# A nanobody against mitochondrial glutaredoxin-2

A helical glutamine of mitochondrial glutaredoxin-2 sat at the centre of the site, touched by all three CDR loops of the starting nanobody.

Target sequence: MPVGSRMGSLQSTSVGLSNDAAVSQIQNIISDNCVVIFSKTTCPYCKMAKKLFEGLNVNYTAVELDTNTNGSLFQDILEQMTGGRTVPRVFINGTCVGGATDTQRLHDEGKLLPLVHQCQIKANS

Starting nanobody: QVQLQESGGGLVQAGGSLRLSCTASGRYVSFLDRGWFRQAPGKEREFVATVSRTGDTIDYADSVKGRFTISRDNAKNTVYLQMNSLKPEDTAVYYCAASWFPSGRTAEGYNYWGQGTQVTVSS

Structure prediction before any mutation:
């Protein structure tokens, strides 16, 4: 199965990932994409974060953990990386900015778009 | 939780050498990019060197190229900074830093920091 909604790559296995492979996959997703939202399809705060970026005409990559075989493992690793297990977990230019309310606060402070613009040259999704 | 601990600082004569070590503890620490920064009194923290999580990408500040070497030993979760041909200008508190993602030369991109170790180079 593909590991995310925008991952069109060839996948070699349908079985669950090892911990080390999952760490590497999360790192690659975050490094390869300017804005990444680790999300669940049923989460209202995840919709809030997505709508914020959509309203700003900012492209993002969503990784839906509730439809991913490795979703719980990804949440465990994201907790280690960021200090938080909740969704959404939002990354911009490789840096975790937090959840939906943190992202909204950056926007309200006029800081969100400057962060996005730091990586728009290398982000093409 | 990731924690970083530096060691190996001290007093050395100009032209001498020191090796700094930084050991990481925590889960998945072998997946961290690692770096060294330094801060002299009254100055901003300055990039020194970085090594990627795979070891494939290494970068140095121009002021230390050819004199300092960064390396990592993932079996020990430790990075080293071998400092040769030391100059009085190298006197600073040296900080190790780590990040889950490539952070380059900018301190703001690093998630974790050690407490620092003093290096003093006397003439």
């Amino acid at each position: 199965m593909p590991v995310g909604s925008r991952m069109g790559s060839l996948q070699s296995t349908s079985v669950g990932l090892s911990n080390d492979a999952a760490v590497s996959q999360i790192q690659n997703i975050i490094s390869d994409n300017c804005v990444v939202i680790f999300s669940k399809t049923t989460c209202p705060y995840c919709k809030m974060a997505k709508k914020l970026f959509e309203g700003l005409n900012v492209n993002y990559t969503a990784v839906e953990l509730d439809t991913n075989t490795n979703g719980s493992l990804f949440q465990d690793i994201l907790e280690q990386m960021t200090g938080g297990r909740t969704v959404p977990r939002v990354f911009i230019n490789g840096t975790c900015v937090g959840g939906a309310t943190d992202t909204q606060r950056l926007h309200d402070e006029g800081k969100l778009l400057p962060l996005v613009h730091q990586c728009q040259i290398k982000a093409n999704s | 939780q990731v924690q970083l601990q530096e060691s190996g600082g001290g007093l050395v004569q100009a032209g001498g050498s020191l090796r700094l070590s930084c050991t990481a503890s925590g889960r998945y620490v072998s997946f961290l990019d690692r770096g060294w920064f330094r801060q002299a009194p009254g100055k901003e923290r300055e990039f020194v060197a970085t090594v990627s999580r795979t070891g494939d990408t290494i970068d140095y500040a121009d002021s230390v190229k050819g004199r300092f070497t960064i390396s990592r030993d993932n079996a020990k979760n430790t990075v080293y900074l071998q400092m040769n041909s030391l100059k009085p200008e190298d006197t600073a508190v040296y900080y190790c830093a780590a990040s889950w993602f490539p952070s380059g030369r900018t301190a703001e991109g690093y998630n974790y920091w050690g407490q620092g170790t003093q290096v003093t180079v006397s003439s």

All structures and effects on binding described here were computed, presumably as reasonable estimates, and none was measured. Numbering runs sequentially along each chain, without an antibody scheme. Each trial made one substitution in the incumbent, the best design up to that point.

## CDR2 and CDR1 along the Gln27 helix

Trial 1 changed binder arginine 53 to threonine, removing a long CDR2 side chain that lay against that central glutamine, target Gln27. The substitution was predicted to be severely damaging. No reliable pose emerged, perhaps because a short side chain branched next to the backbone could not reach Gln27.

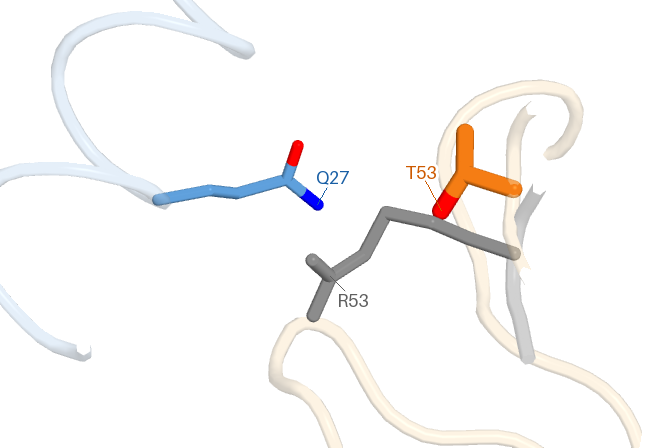
Arginine 53 to threonine beside target Gln27, with the old side chain gray, the new one orange and the target blue. Each close-up shows one of several predicted models, with close polar atoms joined by dashes; the description keeps to bonds found in a majority of the models.

Trial 2 took tyrosine 28 to asparagine in CDR1. The tyrosine had hydrogen-bonded to target Asn19 and packed against Asn19, Val23 and Ile77. The prediction was strongly damaging, and the binder could not be placed with confidence. Asparagine kept a polar group but probably lacked the area to cover the two hydrophobic residues.

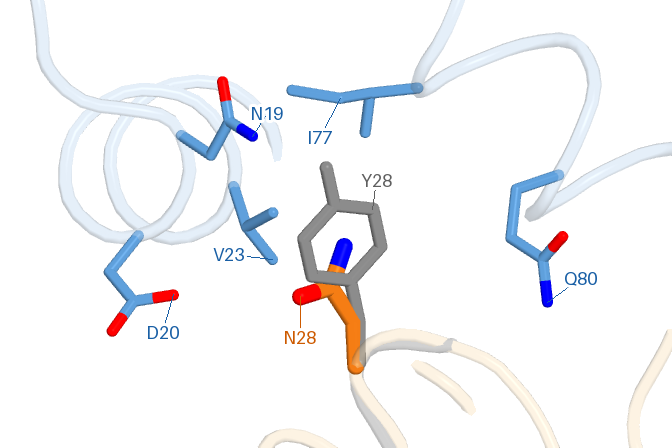
Tyrosine 28 to asparagine, overlaid on the earlier pose, with target Asn19, Val23 and Ile77.

In trial 3, phenylalanine 31 to leucine replaced a CDR1 ring that touched target Asp20, Val23 and Gln27, at a position whose backbone hydrogen-bonded to Gln27. This was predicted to be damaging. Leucine met Asn19, Asp20 and Val23 but lost Gln27. Binder Tyr28 left Val23 and Ile77 for Asp76, while binder Arg53 traded Gln27 for a salt bridge with Asp20 and a hydrogen bond to Ser24. The flat ring may have held the binder in register.

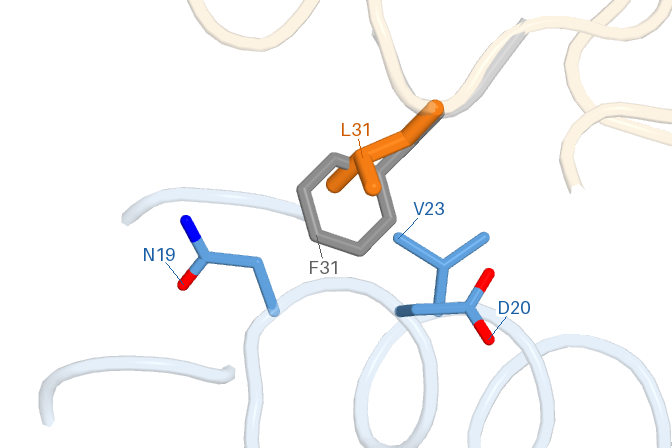
Phenylalanine 31 to leucine near target Asn19, Asp20 and Val23, with the old binder overlaid on the new pose.

## The CDR3 aromatics

Trial 4 tested tryptophan 100 to phenylalanine. The indole had rested on target Gln80 and Met81, and the backbone had hydrogen-bonded to Gln27. The substitution was predicted to be tolerated, with no gain, so tryptophan stayed. Phenylalanine kept Met81 and the backbone bond, which apparently sufficed, although both it and binder Arg27 lost an interaction with Gln80. Binder Phe101 exchanged Gln27 for Met81.

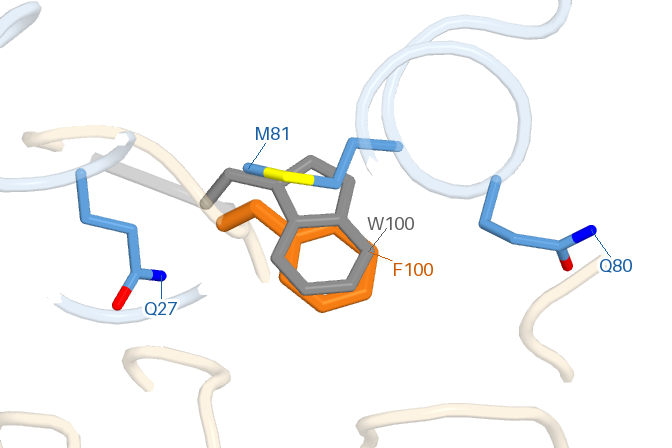
Tryptophan 100 to phenylalanine with target Gln27, Gln80 and Met81.

Trial 5 changed phenylalanine 101 to serine, where the ring had nestled among target Gln27, Ile30, Phe91 and Gly94. A severely damaging effect was predicted. The complex had no dependable arrangement, plausibly because a small polar residue left this largely hydrophobic patch uncovered.

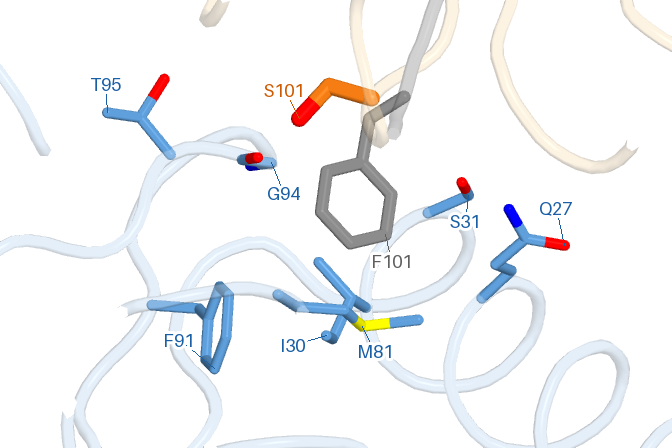
Serine in place of phenylalanine 101, overlaid on the earlier pose, near target Ile30, Phe91 and Gly94.

Trial 6, phenylalanine 101 to proline, removed the same ring from the same patch. It too was predicted to be highly damaging and gave no trustworthy pose. Proline is nonpolar but folds back onto the backbone, so the shared problem was probably lost bulk and reach.

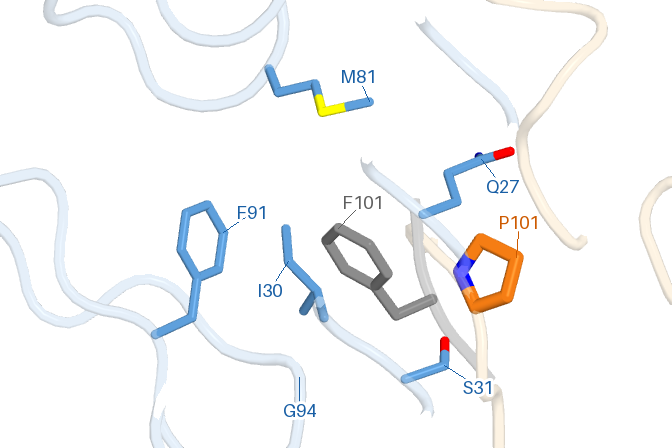
Proline in place of phenylalanine 101, overlaid on the earlier pose, near target Ile30, Phe91 and Gly94.

## CDR1 and the surface around Asp20

Trial 7 changed phenylalanine 31 to histidine, again replacing the ring beside target Asp20, Val23 and Gln27. This was predicted to be advantageous, and the design became the incumbent. Histidine retained the packing on Asp20 and Val23 and the backbone bond to Gln27, and added a hydrogen bond to Asp20. A flat but polar ring seemed to suit a surface where a carboxylate bordered a valine.

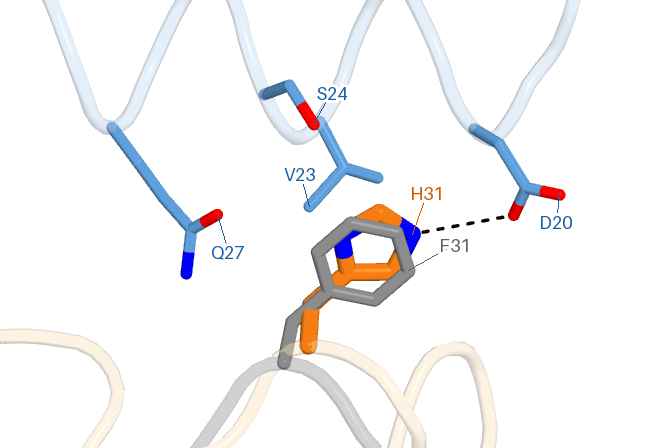
Phenylalanine 31 to histidine with target Asp20, Val23, Ser24 and Gln27.

Trial 8 tried tyrosine 28 to arginine, with the incumbent's tyrosine lying across target Asn19, Val23 and Ile77. The computed effect was severely damaging, leaving the pose unresolved. Arginine had the length, but a flexible, charged chain was likely a poor cover for valine and isoleucine.

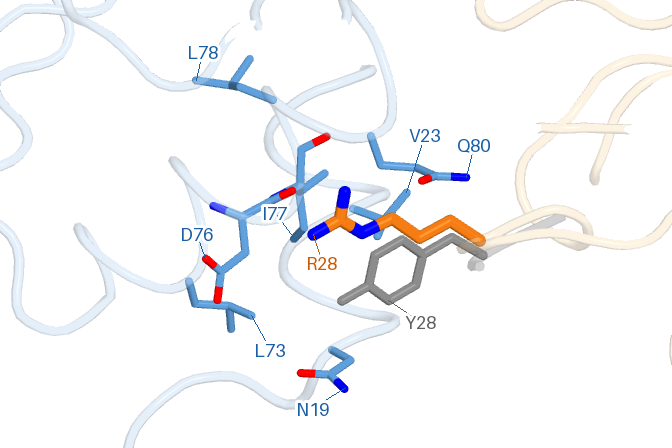
Tyrosine 28 to arginine, overlaid on the earlier pose, near target Asn19, Val23 and Ile77.

Trial 9 took histidine 31 to methionine, at the position that hydrogen-bonded to target Asp20 and Gln27 and touched Val23. Methionine was predicted to be very damaging. Like leucine, it contacted Asn19, Asp20 and Val23 with neither hydrogen bond, and binder Phe101 also lost target Phe91. Hydrophobicity without a ring appeared insufficient.

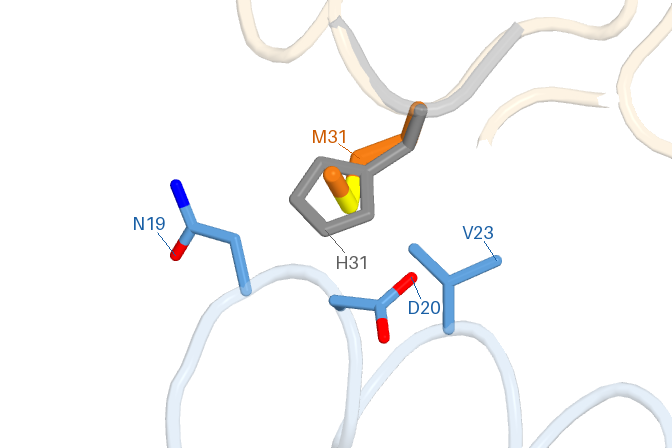
Histidine 31 to methionine near target Asn19, Asp20 and Val23, with the old binder overlaid on the new pose.

Trial 10 made the substitution glycine 26 to aspartate, at a CDR1 position with no persistent target contact. It was predicted to be severely damaging, and no convincing pose was found. Contacts did not explain this, though the loop may have needed a backbone conformation that glycine adopts easily.

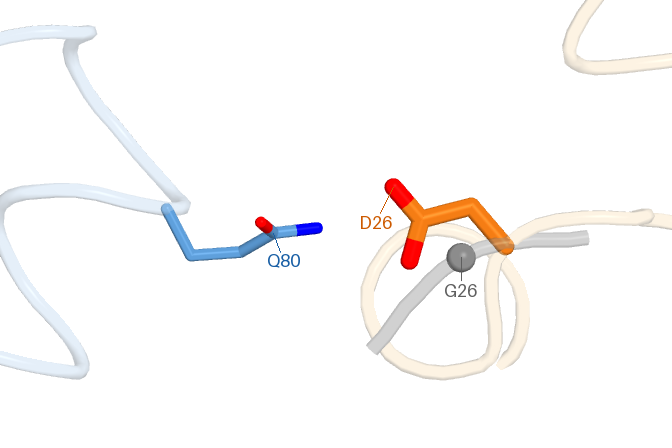
Glycine 26 to aspartate, overlaid on the earlier pose, near target Gln80.

## Gln27 and the neighbouring Val23 patch

Trial 11 changed arginine 53 to asparagine. In the incumbent, the arginine both touched and hydrogen-bonded to target Gln27. Asparagine was predicted to be tolerated but no better, and was not carried forward. It kept the hydrogen bond without the packing, suggesting that positive charge was dispensable. Threonine had been tried before His31 was present, so the two replacements were not strictly comparable.

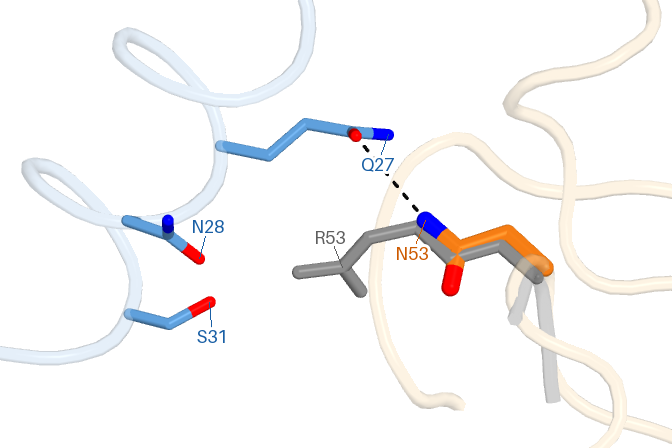
Arginine 53 to asparagine with target Gln27, Asn28 and Ser31.

In trial 12, histidine 31 to isoleucine again removed the imidazole from target Asp20 and Val23. The predicted result was strongly damaging. No binding mode could be assigned with confidence. Isoleucine, like leucine and methionine, offered neither a flat face nor a polar partner for Asp20, which probably accounted for the loss.

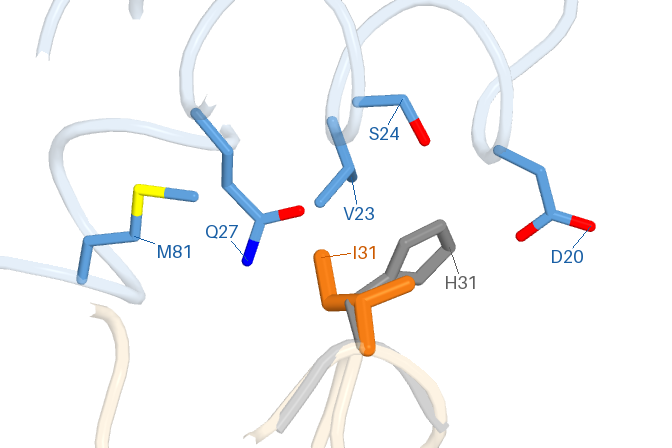
Histidine 31 to isoleucine, overlaid on the earlier pose, near target Asp20, Val23 and Gln27.

Trial 13, tyrosine 28 to alanine, cut the ring over target Asn19, Val23 and Ile77 back to a methyl group. This was predicted to be severely damaging. Alanine only grazed Asp20 and Val23, binder His31 lost its bond to Asp20, and binder Phe101 lost Gln27. The tyrosine thus seemed to help position other residues too.

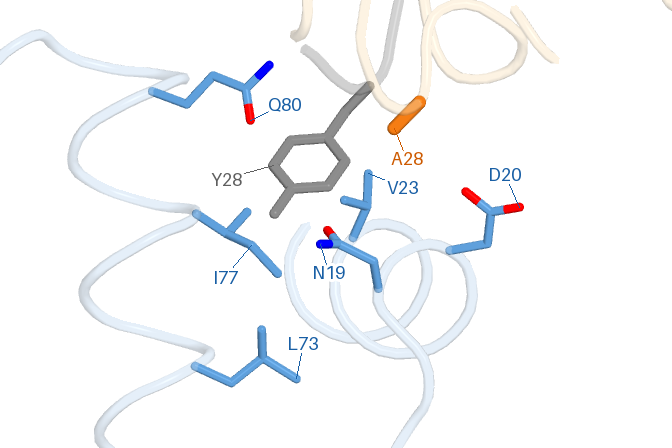
Tyrosine 28 to alanine with target Asn19, Asp20, Val23 and Ile77.

Trial 14 changed tyrosine 28 to proline, giving up the same contacts. A heavily damaging effect was predicted here as well, with an uncertain pose. Proline may have strained the loop, but the missing aromatic ring was the simplest explanation common to all replacements at this position.

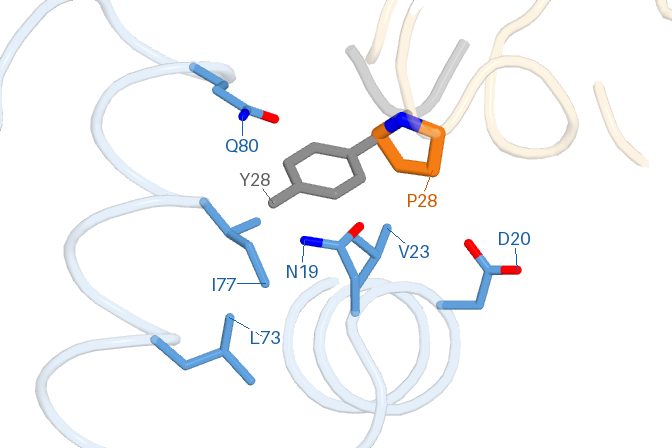
Tyrosine 28 to proline with target Asn19, Val23 and Ile77.

## The interface rim

Trial 15 lengthened a CDR3 residue that had no consistent target contact, changing asparagine 111 to glutamine. The substitution was predicted to be advantageous and joined His31 in the incumbent. Gln111 hydrogen-bonded to the backbone of target Met81, presumably because the extra methylene brought its amide within reach. Binder Tyr28 gained a hydrogen bond to Asn19 while releasing Ile77, and binder Phe101 swapped Gln27 for Met81.

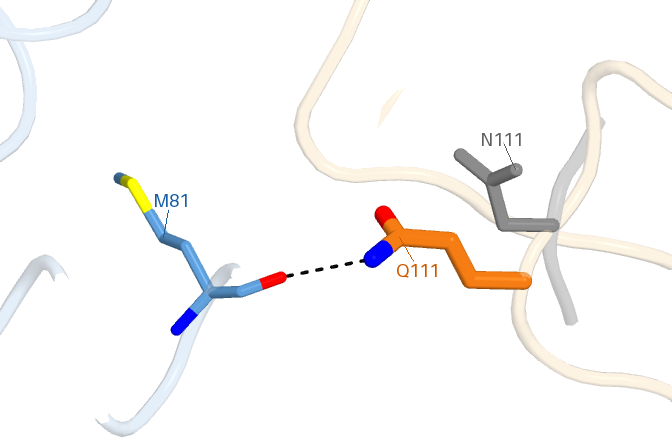
Asparagine 111 to glutamine beside target Met81.

Trial 16 changed threonine 57 to serine, at a CDR2 position without lasting contact with the target. It was predicted to be tolerated, with no benefit, and threonine was retained. Serine made no stable contact either, so the lost methyl group probably mattered little.

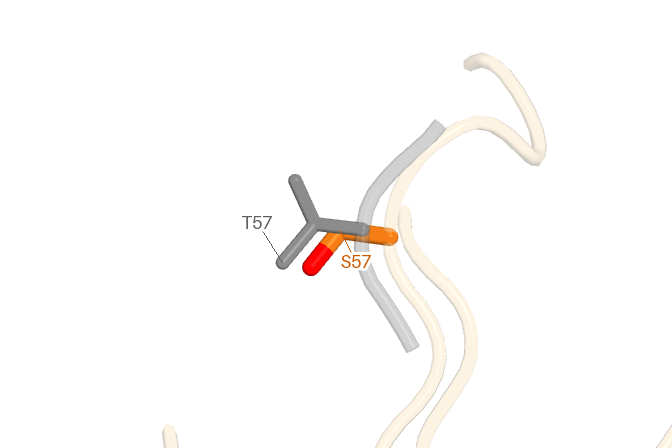
Threonine 57 to serine, with no target residue close enough to be drawn.

## What the predictions favored

The best design carried phenylalanine 31 to histidine and asparagine 111 to glutamine. It was predicted to be far better than the start, with a confidently modelled interface.

Final nanobody: QVQLQESGGGLVQAGGSLRLSCTASGRYVSHLDRGWFRQAPGKEREFVATVSRTGDTIDYADSVKGRFTISRDNAKNTVYLQMNSLKPEDTAVYYCAASWFPSGRTAEGYQYWGQGTQVTVSS

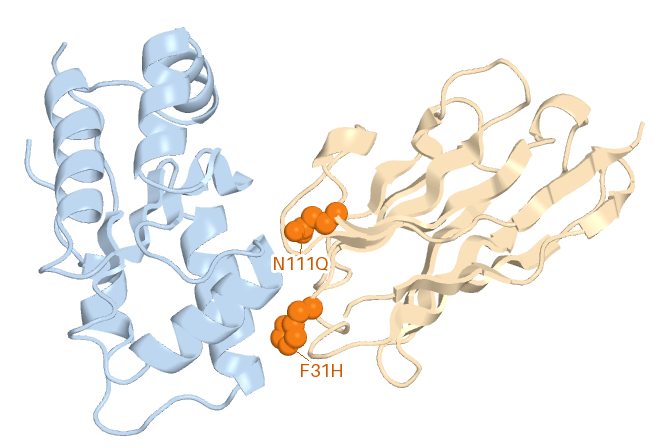
The final complex, with the target pale blue, the binder pale orange and the substituted side chains as orange spheres.

The predictions favored aromatic rings on the target's hydrophobic patches: binder Tyr28 over target Val23 and Asn19, binder Phe101 against Ile30, Met81 and Phe91, and tryptophan or phenylalanine at binder position 100 on Met81. Binder position 31 was best served by histidine, which in the final model covered Val23 and hydrogen-bonded to Asp20 and Ser24.

Polar contacts completed the interface. Target Gln27 hydrogen-bonded to the binder backbone at positions 31 and 100, target Gln80 shared a backbone hydrogen bond with binder Arg27, and binder Gln111 reached the Met81 backbone. Binder position 53 accepted arginine or asparagine beside Gln27.

The changes to avoid, by these predictions, were non-aromatic residues at binder positions 28, 31 and 101, threonine at 53, and aspartate in place of Gly26.